Client: The target is a DUF1433 domain-containing protein from Bacillus: MKLEFDKNERVKNKEQTLVIEAKNHMEQYIKEGYQSIEQIDFSREYNIDPTGGVEVSGYLNNDRNKKFSGIYDPTNKKIGVAVVDAEEK

The starting minibinder is: MSVEEFLNLLREFAENLKGKRARVETPEGDAEVTQVMVMPVGDRVRIAAKVNGREEEIEVPVEEYAEKLEEYKGSPLMVIADLLIEIILQ

Predicted complex (target, then binder):
Amino acid sequence: MKLEFDKNERVKNKEQTLVIEAKNHMEQYIKEGYQSIEQIDFSREYNIDPTGGVEVSGYLNNDRNKKFSGIYDPTNKKIGVAVVDAEEK
Amino acid sequence: MSVEEFLNLLREFAENLKGKRARVETPEGDAEVTQVMVMPVGDRVRIAAKVNGREEEIEVPVEEYAEKLEEYKGSPLMVIADLLIEIILQ
């Protein structure tokens, strides 16, 4: 019981840390690469595949019609693919 | 995933990409993908994309790829990204 509970706690903490890392990298990626970004709001939903890639998504500039999504690659610490509904710099 | 789910994911991505671009990081550098077209041909699917302004395509067995990419079906972008990487690196 305790060992299984401790394992589940560590997995959940690791996942939460990874999602935060993905969001931080995605925010930096968007701000550095796109024009006129004043606000980035992440959706609560995310996806993590078994190999560790993390998909995050959300909206730009308080406009739910201006969406973004991307996949964070934690091995290389880079955004591996992104679709951002804004003008590139 | 079923063949139909797989094809629907591809078609939805292609439609949603209209007027936009996908940025894809590969071992060979960043690539820009601006147009994606999906054409089922018998038991295969032809996927065409404009990569850095150049037209590229692959043709893959649909059942094989729907099964191969099952683990990514919770993330449609991950399914598409895998295929885009194959197109870019071919």

Consultant: Every structure and binding effect discussed here is a computational prediction rather than a measurement.

Client: The first trial changes the binder by Phe13→Tyr/Arg23→His. Phe13 grazes target Val83, while Arg23 pairs backbones with target Ala82 and forms a salt bridge to target Glu88. What does this do to binding?

Consultant: Predicted binding becomes weaker. His23 keeps the backbone pairing but offers Glu88 a hydrogen bond in place of the salt bridge, and Tyr13 brushes target Ser69. Losing the charge pair may be the cost, though either change could contribute. The starting design remains the template, the best design so far.

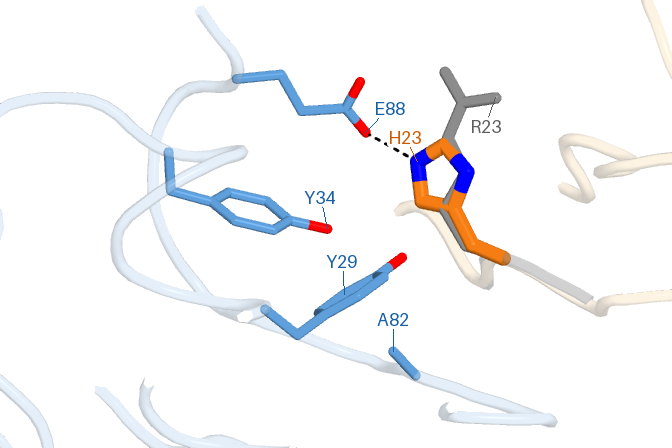
Arg23→His beside target Tyr29, Tyr34, Ala82 and Glu88, with the old side chain gray, the new one orange and target residues blue. Dashes in these pictures mark polar contacts in a single prediction; only those that persist from model to model count as bonds in the text.

Client: Would Arg23→Asp/Leu77→Ala tighten or loosen the grip? Binder Leu77, in the third helix, rests against target Ser69, Gly70, Ile71 and Val81.

Consultant: Loosen it greatly, by prediction, leaving no reliable bound arrangement. Aspartate would plausibly repel target Glu88, and alanine is probably too small to cover leucine's hydrophobic patch.

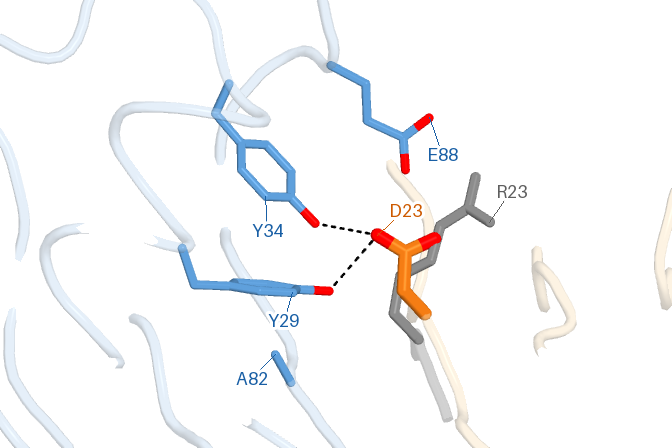
Arg23→Asp with target Tyr29, Tyr34, Ala82 and Glu88.

Client: Binder Leu17 lightly touches target Val83, and binder Glu71, in a loop, skims target Pro50. After Leu17→Phe/Glu71→Val, how well does it bind?

Consultant: Probably far less well than the template. The prediction settles on no dependable complex, and such faint original contacts don't explain why.

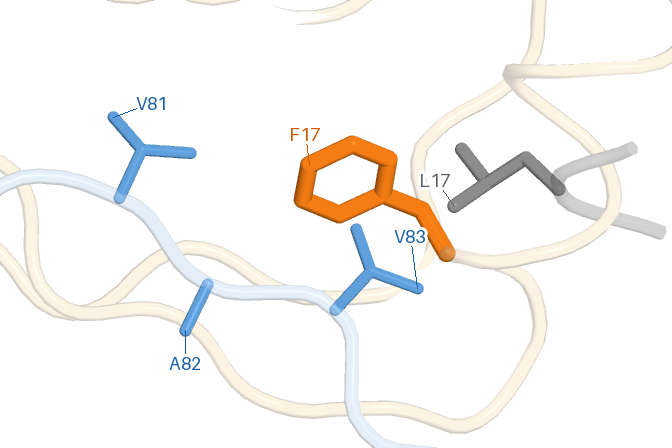
Leu17→Phe with target Val81, Ala82 and Val83.

Client: Tell me whether Phe13→Tyr/Ala22→Asp affects binding. Both binder residues sit at the edge of target Val83, and Ala22, on the first strand, also grazes target Ala82.

Consultant: It seems to: predicted binding weakens sharply, with no trustworthy placement. Tyr13 still allowed a complex earlier, so suspicion falls on Asp22, which would put a charge beside nonpolar residues.

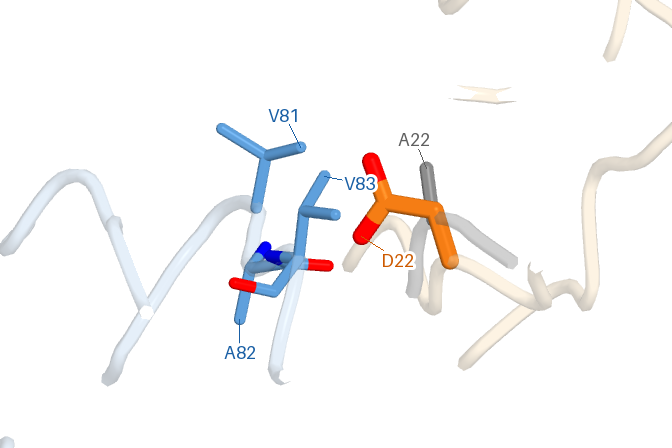
Ala22→Asp, laid onto the earlier design's pose, with target Val81, Ala82 and Val83.

Client: Binder Glu71 skims target Pro50, and binder Ser75 hydrogen-bonds to target Glu55. Is it correct that Glu71→Val/Ser75→Arg outperforms the template?

Consultant: Incorrect; it is predicted to underperform badly, without a credible docking position. Arginine might seem suited to Glu55, but may be too bulky for serine's place. Both variants carrying Val71 also fare badly, so the blame is uncertain.

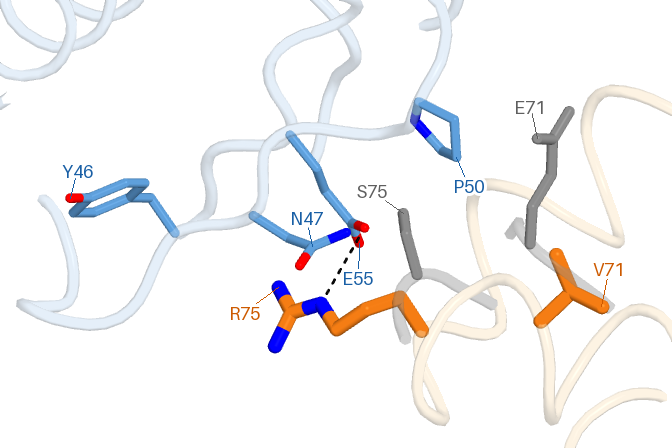
Ser75→Arg and Glu71→Val with target Tyr46, Asn47, Pro50 and Glu55.

Client: Does Arg21→Lys/Ala81→Arg show enhanced affinity? Binder Arg21 forms a salt bridge with target Glu88, and binder Ala81, in the third helix, touches target Val81.

Consultant: Yes, predicted affinity is enhanced. Lys21 keeps the salt bridge, while Arg81 lies against target Ile71 and Val81 and pairs with target Asp49. Arginine's long nonpolar stem and charged tip seem suited to that mixed surface, although the changes aren't separated. This becomes the template.

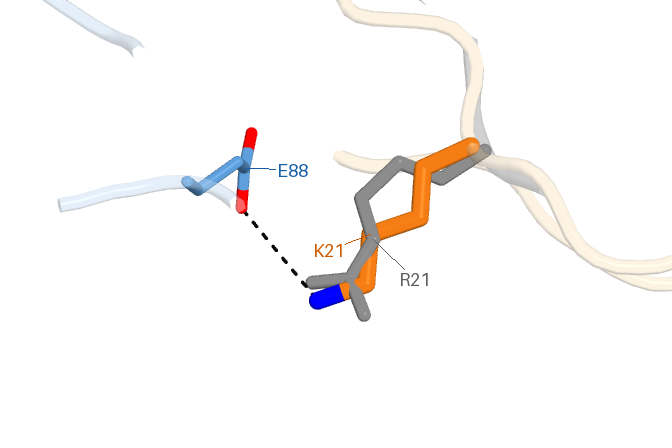
Arg21→Lys with target Glu88.

Client: In the binder's loop, Tyr72 leans on target Asp49 and Pro50, and Gly74 just reaches target Asn47. What follows from Tyr72→Ser/Gly74→Tyr?

Consultant: Modelled binding becomes much weaker. Ser72 loses hold of the target, Tyr74 meets Pro50 instead, and binder Glu25 loses its salt bridge to target Lys78. The relocated ring apparently cannot replace the original, and removing glycine may strain the loop.

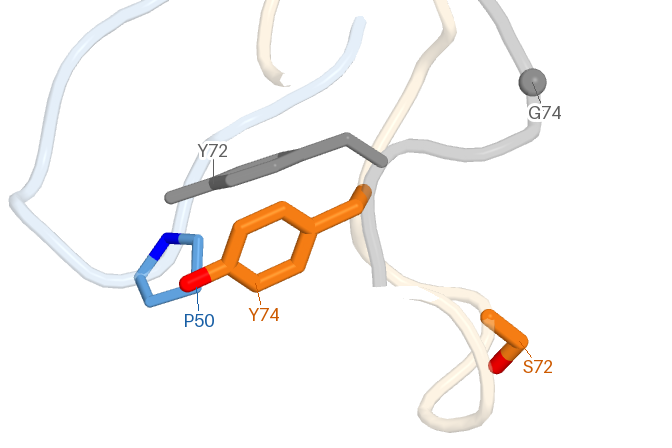
Tyr72→Ser and Gly74→Tyr with target Pro50, the old binder laid onto the new pose.

Client: Would Asp30→Glu/Thr34→Ser tighten or loosen the grip? Both are on the binder's second strand, and neither consistently touches the target.

Consultant: Tighten it, the predictions say. Glu30 hydrogen-bonds to target Tyr29, plausibly because it reaches farther than aspartate, while Ser34 stays clear. Binder Leu77 gains contact with target Glu55, though binder Lys21 loses its salt bridge. Both changes join the template.

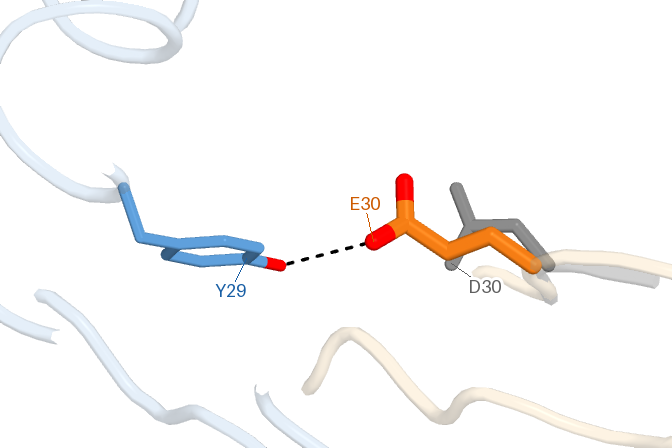
Asp30→Glu with target Tyr29.

Client: Binder Ser75 hydrogen-bonds to target Glu55, and binder Leu77 covers target Glu55, Ser69, Gly70, Ile71 and Val81. How well does Ser75→His/Leu77→Gln bind?

Consultant: Probably much less well. His75 hydrogen-bonds to target Asn47 and the Ile48 backbone, and Gln77 to Glu55. But Gln77 gives up Ser69, Gly70 and Val81, and binder Tyr72 leaves target Asp49 and Pro50. The new polar bonds seemingly don't repay the lost packing.

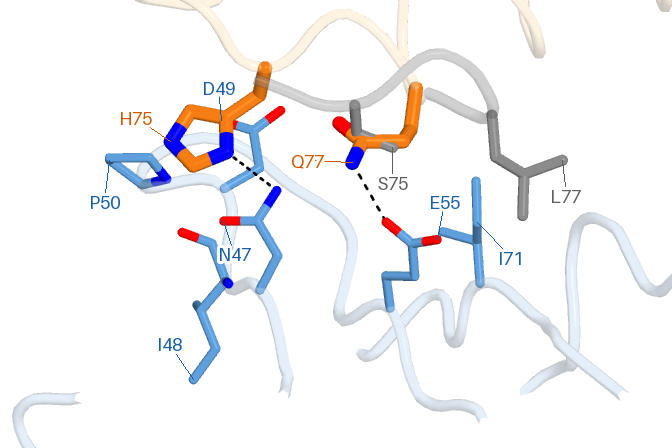
Leu77→Gln and Ser75→His with target Asn47, Ile48, Asp49, Pro50, Glu55 and Ile71, the old binder laid onto the new pose.

Client: Binder Leu17 now sits against target Val83, and binder Ala22 grazes target Ala82 and Val83. Does Leu17→Val/Ala22→Met affect binding?

Consultant: It seems to: computed binding weakens greatly. Both new residues touch Val83, while binder Glu71 loses target Pro50 and binder Met78 loses target Ile48. These small shifts don't explain so large a drop.

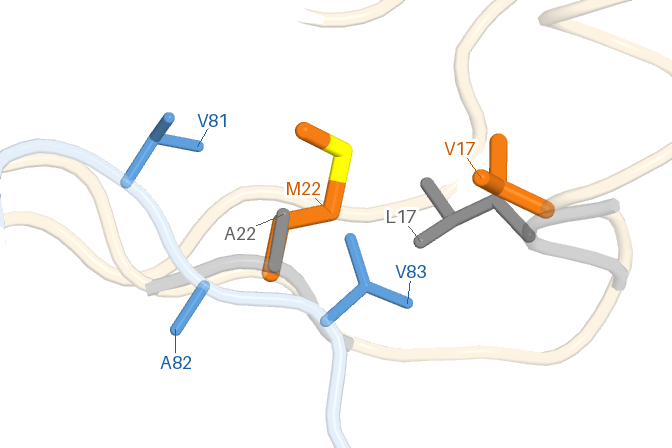
Ala22→Met and Leu17→Val with target Val81, Ala82 and Val83.

Client: Binder Arg81 pairs with target Asp49 and lies on target Ile71 and Val81; binder Glu86 has no lasting contact. Is it fair to say Arg81→Tyr/Glu86→Lys outperforms the template?

Consultant: No, it is expected to underperform. Tyr81 keeps the hydrophobic contacts and hydrogen-bonds to the backbone of target Gly80, but the salt bridge goes. Lys86 stays off the interface. That suggests the charge at binder position 81 is useful.

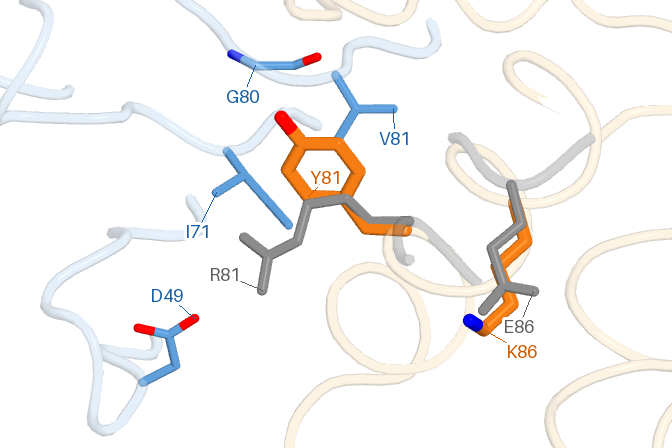
Arg81→Tyr and Glu86→Lys with target Asp49, Ile71, Gly80 and Val81.

Client: Does Lys21→Trp/Met78→Arg enhance affinity? Binder Lys21 only brushes target Ala82, Val83, Val84 and Glu88, whereas binder Met78 nestles against target Asn47, Ile48, Asp49 and Ile71.

Consultant: No, predicted affinity is greatly diminished, and no convincing complex emerges. Despite nearby Asp49, arginine may fit methionine's niche poorly, though the bulky tryptophan could also be responsible.

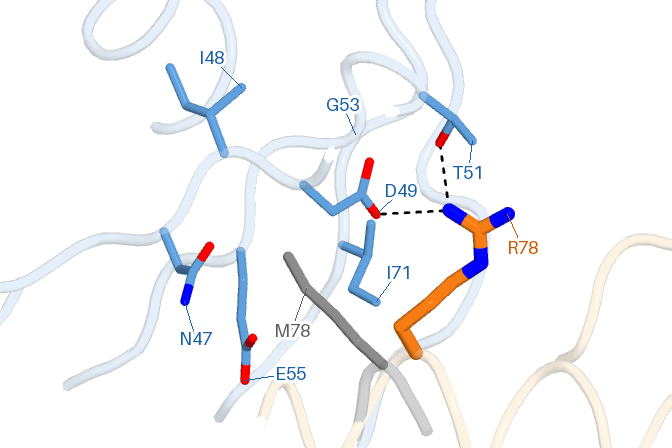
Met78→Arg with target Asn47, Ile48, Asp49, Thr51, Gly53, Glu55 and Ile71.

Client: Binder Glu25 pairs backbones with target Gly80 and forms a salt bridge to target Lys78; binder Met78 occupies that same niche. What is the consequence of Glu25→Gly/Met78→Leu?

Consultant: Predicted binding becomes far weaker, with no well-defined complex. Glycine removes the charge and probably loosens the pairing strand. Branched leucine may also fit less well than flexible methionine.

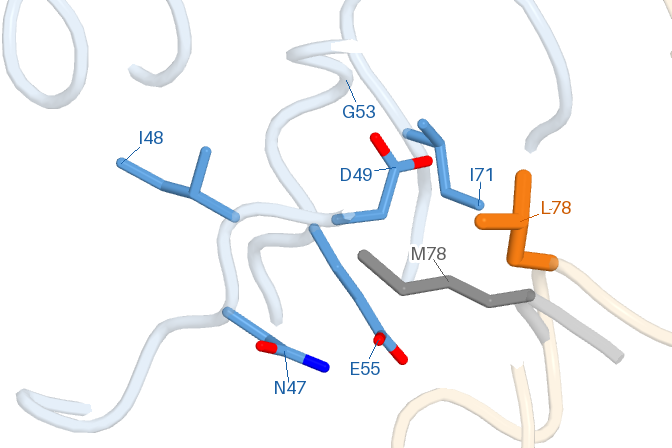
Met78→Leu with target Asn47, Ile48, Asp49, Gly53, Glu55 and Ile71.

Client: Would Ser34→Thr/Met78→Glu tighten or loosen the grip? Binder Ser34 is off the interface, and binder Met78 lies between target Asn47, Ile48, Asp49 and Ile71.

Consultant: Loosen it considerably, in the model. Thr34 stays clear, but Glu78 puts a negative charge beside Asp49, and binder Arg81 loses its salt bridge there. Repulsion likely compounds the loss of methionine's packing.

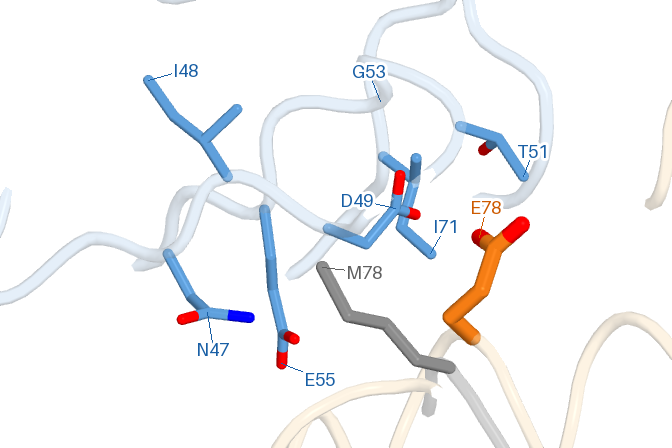
Met78→Glu with target Asn47, Ile48, Asp49, Thr51, Gly53, Glu55 and Ile71.

Client: How well does it bind after Arg23→Val/Met78→Asn? Binder Met78 sits as before, and binder Arg23 now hydrogen-bonds to target Tyr34 and the Gly33 backbone, besides holding Ala82 and Glu88.

Consultant: Probably far less well. Val23 keeps the backbone pairing and touches target Tyr29, but loses arginine's side-chain bonds. Asn78 hydrogen-bonds to target Asp49 yet leaves Asn47 and Ile48, and binder Glu30 releases Tyr29. Both replacements seem too short to do the original jobs.

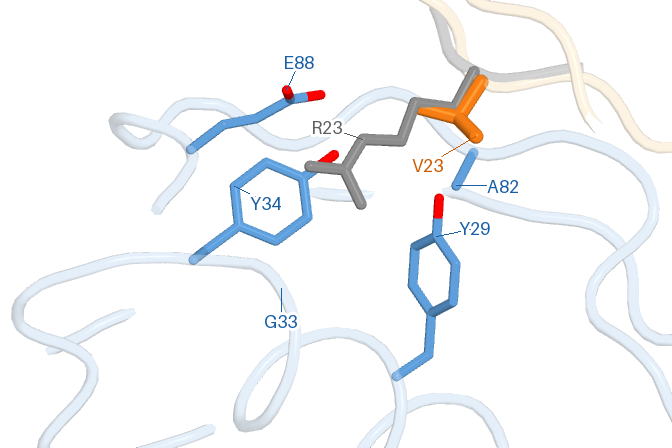
Arg23→Val with target Tyr29, Gly33, Tyr34, Ala82 and Glu88.

Client: Binder Ile80 and Ile87, in the third helix, make no sustained target contact. Tell me whether Ile80→Met/Ile87→Leu affects binding.

Consultant: It seems to: predicted binding improves. Neither new residue engages the target, but binder Glu71 moves from target Pro50 to hydrogen-bond with Thr51, close to the like-charged Asp49. Repacking within the binder may be responsible; the contacts don't settle it. Both changes are kept.

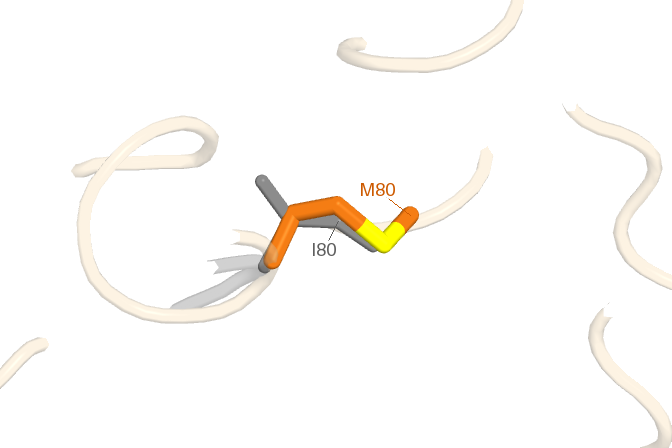
Ile80→Met, with no target residue close enough to be drawn.

Client: Which design is best overall?

Consultant: That last one, with Arg21→Lys/Asp30→Glu/Thr34→Ser/Ile80→Met/Ala81→Arg/Ile87→Leu. It is predicted to bind far better than the start, with a confidently modelled interface: MSVEEFLNLLREFAENLKGKKARVETPEGEAEVSQVMVMPVGDRVRIAAKVNGREEEIEVPVEEYAEKLEEYKGSPLMVMRDLLIELILQ

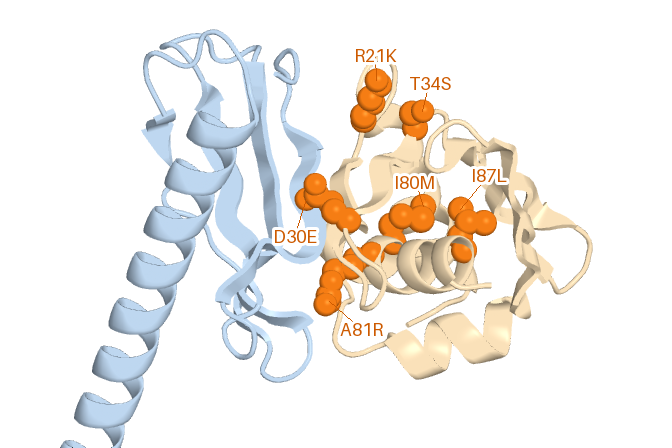
The whole final complex, target pale blue and binder pale orange, with side chains that differ from the start as orange spheres.

Client: What does this target want from a binder?

Consultant: The predictions favor a strand that pairs with the target's backbone at Gly80 and Ala82 and carries complementary charges: binder Arg23 for target Glu88 and Tyr34, and binder Glu25 for target Lys78. Nearby, binder Glu30 reaches target Tyr29, binder Lys20 pairs with target Asp85, and binder Phe13 and Leu17 cover target Val83.

They also favor hydrophobic cover around target Ile71 and Val81, from binder Leu77, Met78 and the stem of Arg81. That arginine's tip finds a polar partner: target Asp49 earlier, the target Gly52 backbone in the final design. In the binder's loop, aromatic Tyr72 lies against Asp49, and small, polar Ser75 bonds to target Glu55.

They disfavor an acid at binder position 22, 23 or 78, shortening Arg23, glycine at 25, a small or polar residue at 77, and every replacement tried for Met78. Since all changes come in pairs, these preferences for single positions remain inferences.